Edits to an antibody Fv against an Actinoplanes SnoaL-like protein

The target is a SnoaL-like domain-containing protein from Actinoplanes.

Target sequence: MAEPSGPWRLDDFESKLHEWGPTVPLPGEVYADIKRWITTRTDRPRGNAVLVDGEENVWQAPVTYLPDLDSGLQRVVCAYRIIEAEHRIVCELFAVLPTSIGAEAGP

Starting Fv, with its heavy (HC) and light (LC) chains each numbered sequentially: VH: QVQLVQSGAEVKKPGSSVKVSCKASGGTFSDYAISWVRQAPGQGLEWMGGILLFNGHANYAQKFQGRVTITADESTSTAYMELSSLRSEDTAVYYCARQDYYGYIPLGGMDVWGQGTLVTVSS VL: AIRMTQSPSSVSASVGDRVTITCRASQGIFNLLAWYQQKPGRAPKLLISTTSGRQSGVPSRFSGGGSGRGFTLTISSLQLEDFATYYCQQYLYPRLTFGQGTKVEIK

The predicted pose of the binder on its target:
Amino acid sequence: MAEPSGPWRLDDFESKLHEWGPTVPLPGEVYADIKRWITTRTDRPRGNAVLVDGEENVWQAPVTYLPDLDSGLQRVVCAYRIIEAEHRIVCELFAVLPTSIGAEAGP
Amino acid sequence: QVQLVQSGAEVKKPGSSVKVSCKASGGTFSDYAISWVRQAPGQGLEWMGGILLFNGHANYAQKFQGRVTITADESTSTAYMELSSLRSEDTAVYYCARQDYYGYIPLGGMDVWGQGTLVTVSS
Amino acid sequence: AIRMTQSPSSVSASVGDRVTITCRASQGIFNLLAWYQQKPGRAPKLLISTTSGRQSGVPSRFSGGGSGRGFTLTISSLQLEDFATYYCQQYLYPRLTFGQGTKVEIK
Repeated sequence: MAEPSGPWRLDDFESKLHEWGPTVPLPGEVYADIKRWITTRTDRPRGNAVLVDGEENVWQAPVTYLPDLDSGLQRVVCAYRIIEAEHRIVCELFAVLPTSIGAEAGP
Repeated sequence: QVQLVQSGAEVKKPGSSVKVSCKASGGTFSDYAISWVRQAPGQGLEWMGGILLFNGHANYAQKFQGRVTITADESTSTAYMELSSLRSEDTAVYYCARQDYYGYIPLGGMDVWGQGTLVTVSS
Repeated sequence: AIRMTQSPSSVSASVGDRVTITCRASQGIFNLLAWYQQKPGRAPKLLISTTSGRQSGVPSRFSGGGSGRGFTLTISSLQLEDFATYYCQQYLYPRLTFGQGTKVEIK
């Protein structure tokens, strides 16, 4: 579904990235990709994201792919809460998950 | 089958450091993470930190940041945990435990545990 | 850090009773939750990974469930060898957290 227009306020995305990033020593271009992905949430907070069962309006989305040492792939996933009444999105965490787990983009 | 064998019990004075070893046998040393978990007398389990063996990257619980160092030596298949500035409340059994990983992805809980190392801190 | 809150702290039960232990996470953990059994003087033993996946050799009377932030361990018919302390644990990389434990005692 198309989201209402106008920028959503993004809370804690950069602080969570700063806290999480050192735990996963990633190339600088990957961090740049994550930062670009964060900006996409201002216009399309549900784009390429799925609702997490059992949570109050928490969504998870693939952020970017990582190369791995094997034939499999890992990707960065972000989980965040959408607070409709305040037109804002609060980042809960970043994580590395297998490409078979995490949000599948819907049409 | 994987086994983890830890170094023996230690008695330490306050202010000193302790280094506990955890030797792995069986399996490929680089296929998992080694965590360190302690348990004070009559208390629960407390995760201290862990190291991913594929790249040697360690992470620590906030409580221990700055006091604990976790390392691994692939050539001897041995992980180490060093805890500095010991206090009496650091008296505990210290366990190493392994966890299967794929890169940064844990594939399950801690499925193999060492026998534990009692560290006693007394004046 | 992700807090894990376990309840009850202890339970007195008889052989044959159904025992349910709950564990709540302070945030979503992608169902990366394990349960351990520990007997006095012994290292913990992994019972369940990924919320409901029973480890090899663990009796079928042990079952795990839940999602999001709320999780359960159920022992459907308590046996003498099941009197022990049980811990939940979230294992979302990079920082792991145990619950405070639940002691299951003979009545």

All structures and outcomes described here are model predictions, and none comes from an experiment.

1. As a result of HC Tyr102Arg and HC Gly103Arg, both in CDR-H3, predicted affinity increases. HC Tyr102 hydrogen-bonds to target Asp68 and the Gly72 backbone, whereas HC Arg102 bonds through its own backbone to target Gln74. HC Arg103 only grazes target Asp68 and Gln74, and two hydrogen bonds are lost elsewhere. Positive charge may suit this acidic target loop, but neither edit can be credited alone. The variant becomes the reference, the design on which further edits are made.

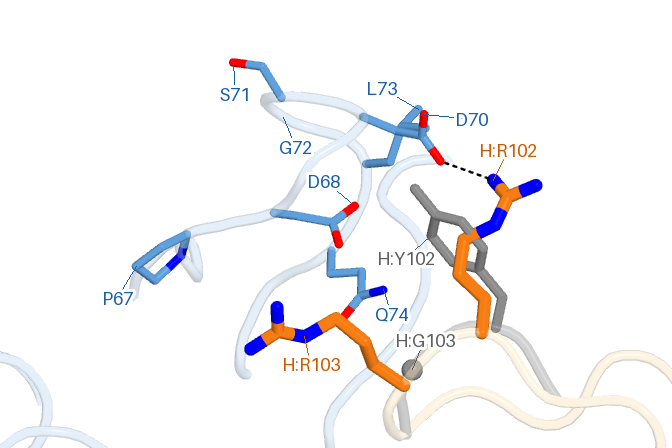
HC Tyr102Arg and HC Gly103Arg near target Asp68, Asp70 and Gln74, with old side chains gray, new ones orange and target residues blue. Here and below, any dashes link polar atoms that lie close in one sampled model; the text goes by what most predictions agree on, which may be fewer bonds.

2. HC Tyr104Asn, in CDR-H3, seems to diminish predicted affinity sharply. The tyrosine lies against target Val24, Pro25 and Val96, while asparagine hardly reaches target Val24 and Gln74. A short polar side chain probably leaves this hydrophobic patch uncovered, and new contacts elsewhere do not make up the loss. The reference is unchanged.

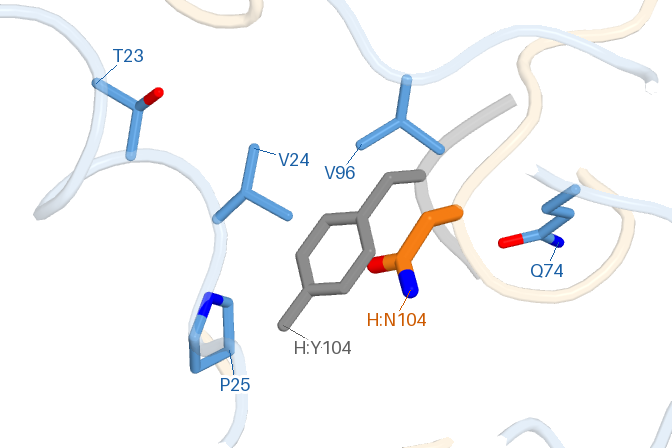
HC Tyr104Asn with target Val24, Pro25, Gln74 and Val96.

3. The LC Phe30Leu variant, altered in CDR-L1, is predicted to engage the target more strongly than the reference does. Phenylalanine contacts target Gln60, Leu93, Leu97 and Ile101; leucine keeps only target Leu93 and adds Val52. Contacts around target Thr23 rearrange, with HC Asn59 now bonding to its backbone, and HC Tyr104 gains target Leu26 and a hydrogen bond to the Pro25 backbone. The smaller hydrophobe may let the whole Fv seat better. This variant becomes the reference.

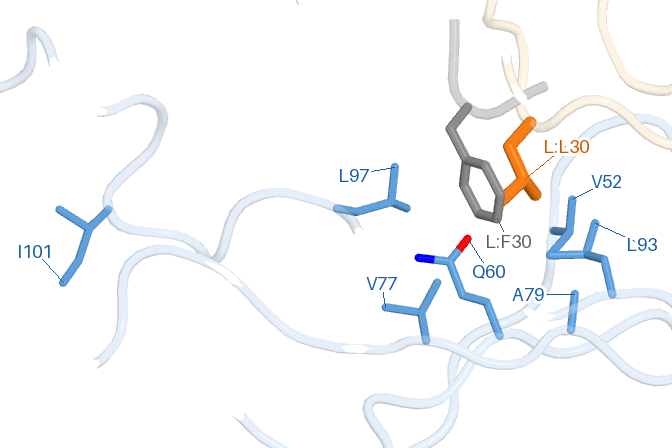
LC Phe30Leu among target Val52, Gln60, Leu93 and Leu97.

4. When HC Tyr104Asn is made in the new reference, modelled affinity decreases. Asparagine retains target Val24 and Val96, and its backbone bonds to target Gln74. It loses the tyrosine's packing with target Leu26 and Leu66 and the bond to the Pro25 backbone, which suggests that the ring's reach matters. The edit is dropped.

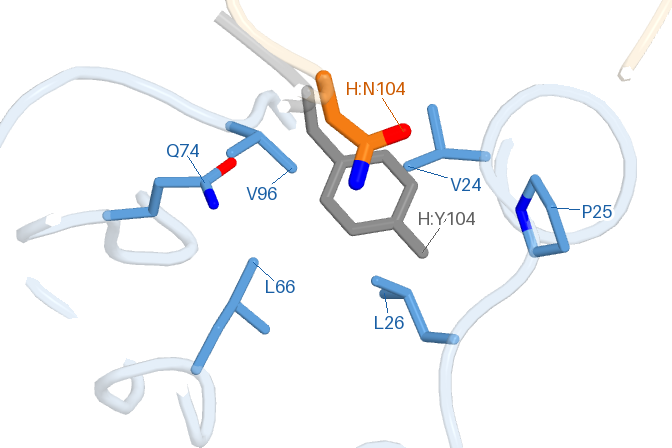
HC Tyr104Asn beside target Val24, Pro25, Leu26, Leu66 and Val96.

5. HC Tyr104Leu seems to diminish affinity in the model. Leucine meets target Leu69 and Val96 but gives up target Val24, Leu26 and Leu66, and it has no hydroxyl to offer the Pro25 backbone. Hydrophobicity alone appears insufficient here, and the reference keeps tyrosine.

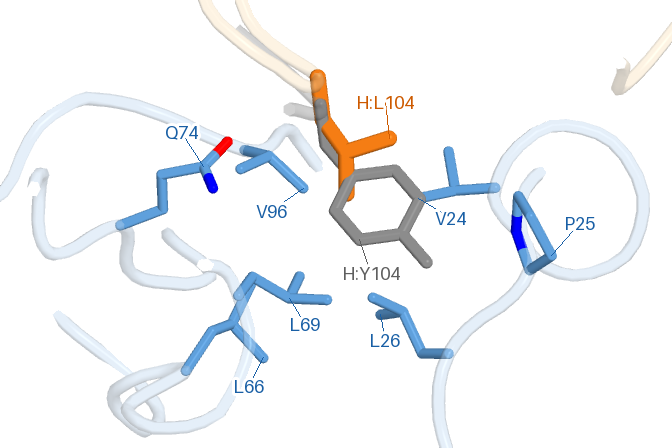
HC Tyr104Leu with target Val24, Leu26, Leu69 and Val96.

6. The HC Asn59Ser variant, altered in CDR-H2, is expected to engage the target less strongly than the reference does. Asparagine rests on target Thr23 and hydrogen-bonds to its backbone. Serine, probably too short, makes no lasting contact. Other binder residues take up target Thr23, but HC Tyr104 loses its bond to target Pro25 and its contact with Leu26. The edit is not kept.

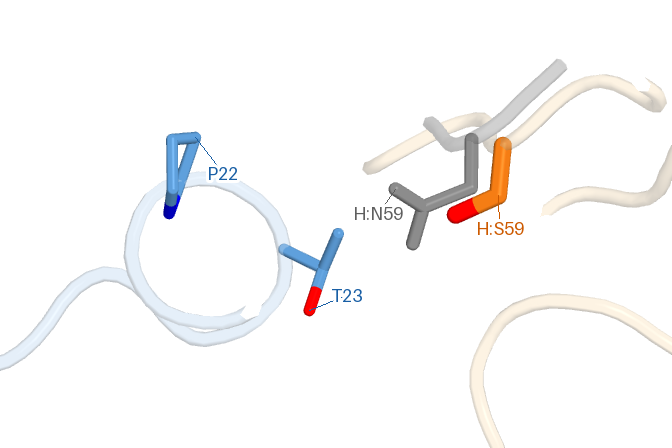
HC Asn59Ser next to target Pro22 and Thr23.

7. As a result of LC Leu30Thr, predicted affinity decreases greatly. Leucine sits against target Val52 and Leu93, and a shorter, more polar side chain plausibly suits them poorly. The variant cannot be placed reliably on the target, however, so its contacts are unknown. The reference stands.

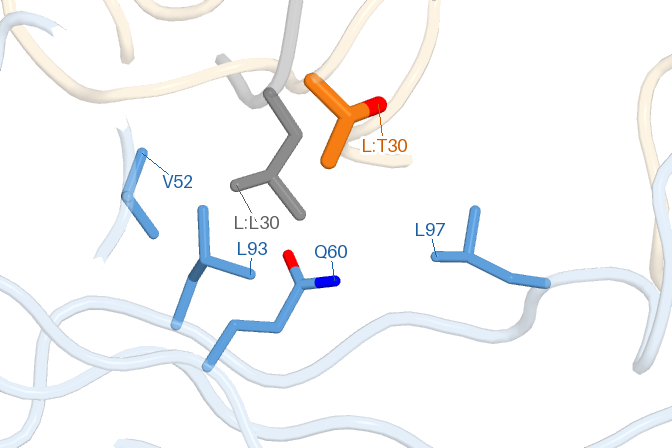
LC Leu30Thr with target Val52, Gln60, Leu93 and Leu97.

8. LC Leu92Ile, in CDR-L3, seems to leave computed affinity about intact. Leucine touches target Leu93 and Ala95, and isoleucine only the latter. Meanwhile LC Gln27 gains hydrogen bonds to target Lys16 and the Glu92 backbone, and LC Tyr93 reaches target Trp20. These changes may balance out, and the reference keeps leucine.

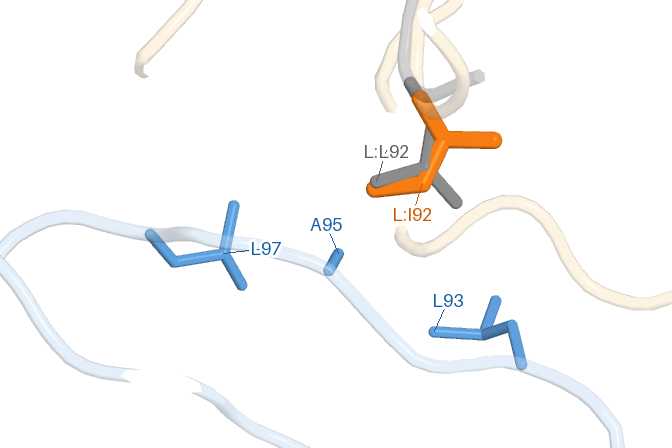
LC Leu92Ile near target Leu93, Ala95 and Leu97.

9. The LC Leu92Ala variant is predicted to engage the target less strongly than the reference does. Packing with target Leu93 and Ala95 gives way to a marginal contact with Phe94, and the binder shifts. HC His57 and HC Tyr104 lose their bonds to the backbones of target Pro22 and Pro25, respectively. The leucine may therefore help set the Fv's orientation, and it is retained.

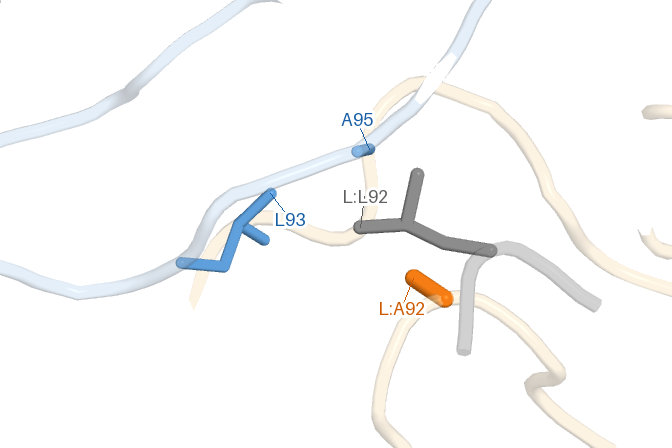
LC Leu92Ala beside target Leu93 and Ala95.

10. With HC Tyr101Ile in CDR-H3, modelled affinity decreases. Neither residue contacts the target consistently, and the mixed gains and losses in the light chain do not explain the result. The tyrosine may support the loop's shape. The edit is discarded.

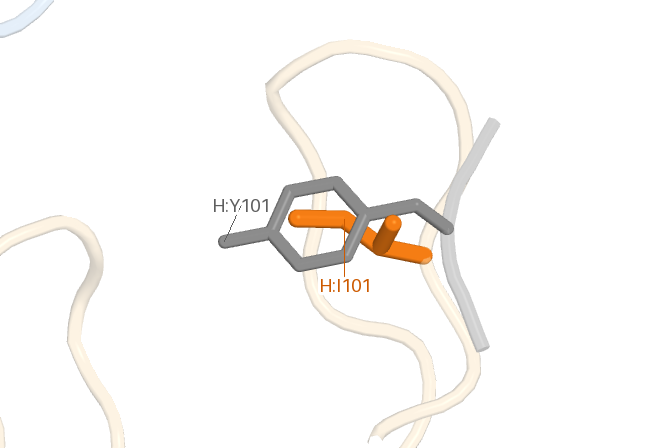
HC Tyr101Ile, with no target residue near enough to be drawn.

11. HC Asn59Thr seems to diminish predicted affinity severely. Threonine still lies against target Thr23 but lacks the asparagine's hydrogen bond to its backbone. Together with serine, this suggests that the longer amide supplies a useful bond, although the contacts do not show why threonine costs more. The reference keeps asparagine.

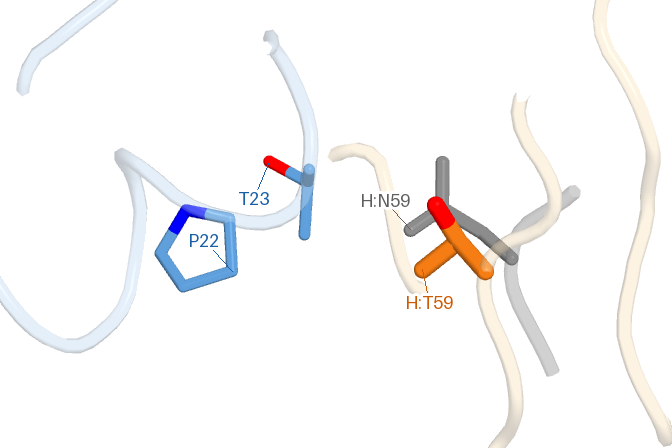
HC Asn59Thr next to target Pro22 and Thr23.

12. The LC Tyr93Asn variant, altered in CDR-L3, is computed to engage the target more strongly than the reference does. The tyrosine contacts target Leu93, while asparagine merely brushes target Thr23. Nearby, LC Gln27 bonds to the target Glu92 backbone, the LC Gly28 backbone bonds to target Glu55, and LC Arg95 meets target Thr23, though LC Arg69 loses its packing with target Glu55. Removing the ring may let these neighbours settle. This variant becomes the reference.

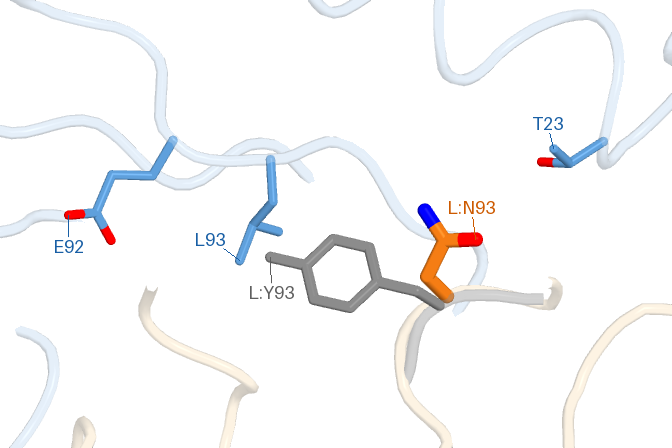
LC Tyr93Asn with target Thr23, Glu92 and Leu93.

13. As a result of LC Leu32Asn in CDR-L1 and LC Arg95Tyr in CDR-L3, predicted affinity decreases. The first edit removes a faint contact with target Leu97, and the second preserves packing with target Thr23. These small changes explain little, and the cost cannot be assigned to either edit. Neither is carried forward.

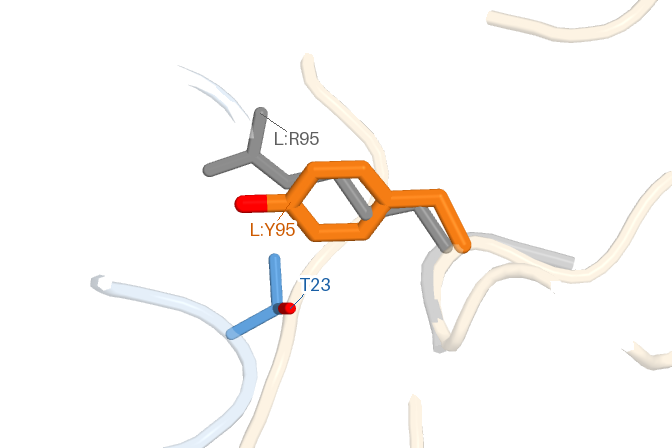
LC Arg95Tyr beside target Thr23.

14. LC Leu30Tyr seems to diminish modelled affinity. Tyrosine leaves target Val52, spreads over target Gln60, Leu93, Leu97 and Gly102, and hydrogen-bonds to Gln60. However, LC Gln27, LC Gly28 and HC Tyr104 each lose a hydrogen bond to the target. The ring apparently makes its contacts at the expense of others, and the reference is unchanged.

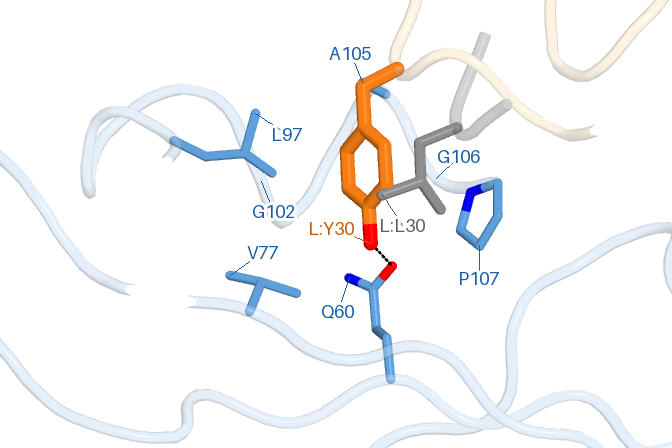
LC Leu30Tyr among target Gln60, Val77, Leu97 and Gly102.

15. The variant with HC Ile105Tyr in CDR-H3 and LC Leu30Phe is predicted to engage the target far less strongly than the reference does. HC Tyr105 keeps the isoleucine's contacts with target Leu97 and Pro98 but loses Gln74 and Val96. LC Phe30 trades target Val52 for Gln60, Val77 and Leu97. The same hydrogen bonds vanish as in trial 14, and a new salt bridge from HC Arg102 to target Asp70 does not compensate. Both rings may be too bulky, but their effects are not separated. Both edits are dropped.

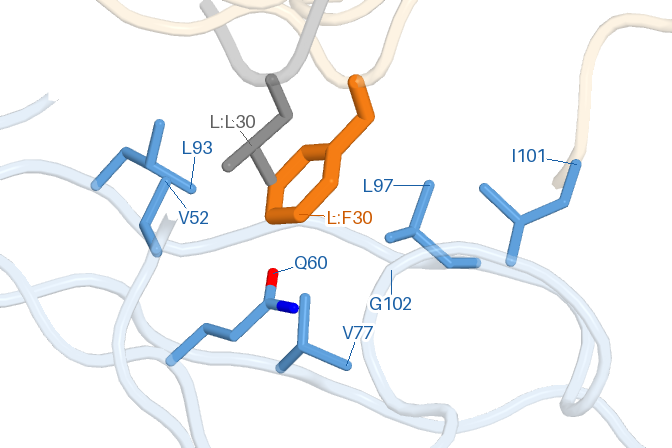
LC Leu30Phe with target Val52, Gln60, Val77, Leu93 and Leu97.

16. As a result of LC Leu92Phe, computed affinity decreases steeply. Leucine rests on target Leu93, whereas the variant yields no dependable model of the complex. Given the isoleucine and alanine results, this site probably fits a medium aliphatic side chain and lacks room for a ring. The reference stands.

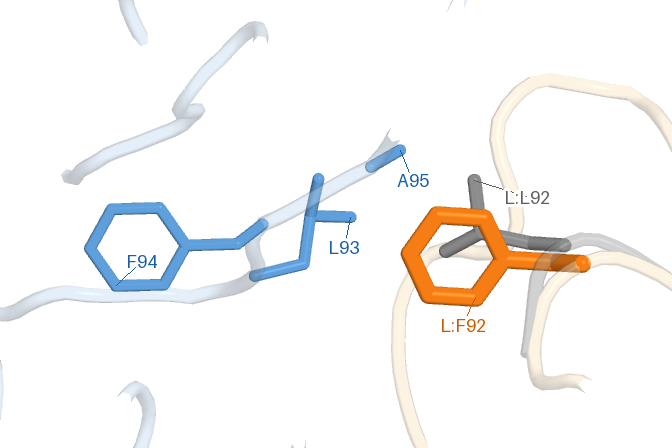
LC Leu92Phe near target Leu93, Phe94 and Ala95.

The best design is that of trial 12, carrying HC Tyr102Arg, HC Gly103Arg, LC Phe30Leu and LC Tyr93Asn. It is predicted to bind far better than the starting Fv, and its interface is modelled with confidence.

Final sequence: VH: QVQLVQSGAEVKKPGSSVKVSCKASGGTFSDYAISWVRQAPGQGLEWMGGILLFNGHANYAQKFQGRVTITADESTSTAYMELSSLRSEDTAVYYCARQDYRRYIPLGGMDVWGQGTLVTVSS VL: AIRMTQSPSSVSASVGDRVTITCRASQGILNLLAWYQQKPGRAPKLLISTTSGRQSGVPSRFSGGGSGRGFTLTISSLQLEDFATYYCQQYLNPRLTFGQGTKVEIK

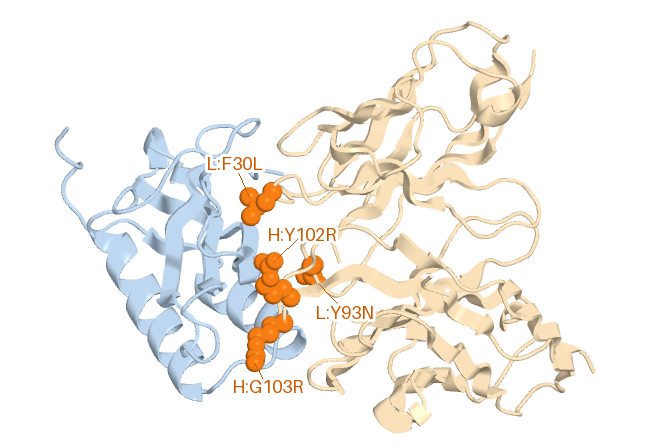
The final complex, with the target pale blue, the binder pale orange and side chains that differ from the start as orange spheres.

The predictions favor a binder that covers the target's hydrophobic surface with closely sized side chains. In CDR-H3, this means tyrosine at HC 104, against target Val24, Leu26 and Val96, and probably isoleucine at HC 105, against target Gln74 and Val96 to Pro98. Around target Leu93, it means leucine at LC 30 and leucine or isoleucine at LC 92.

Polar contacts complete the interface. Asparagine is favored at HC 59, where it bonds to the target Thr23 backbone. Arginines at HC 102 and 103 are favored as a pair, and HC Arg103 forms a salt bridge with target Asp70 in the final model. LC Gln27, LC Gly28 and LC Arg69 engage target Glu55 and Glu92, although no edit tests them directly. Asparagine is preferred to tyrosine at LC 93, perhaps because it leaves room for those contacts.

The predictions disfavor aromatic rings at LC 30 and LC 92, threonine at LC 30, alanine at LC 92, and serine or threonine at HC 59. They also disfavor asparagine or leucine at HC 104, and isoleucine at HC 101, even though that position makes no stable contact with the target.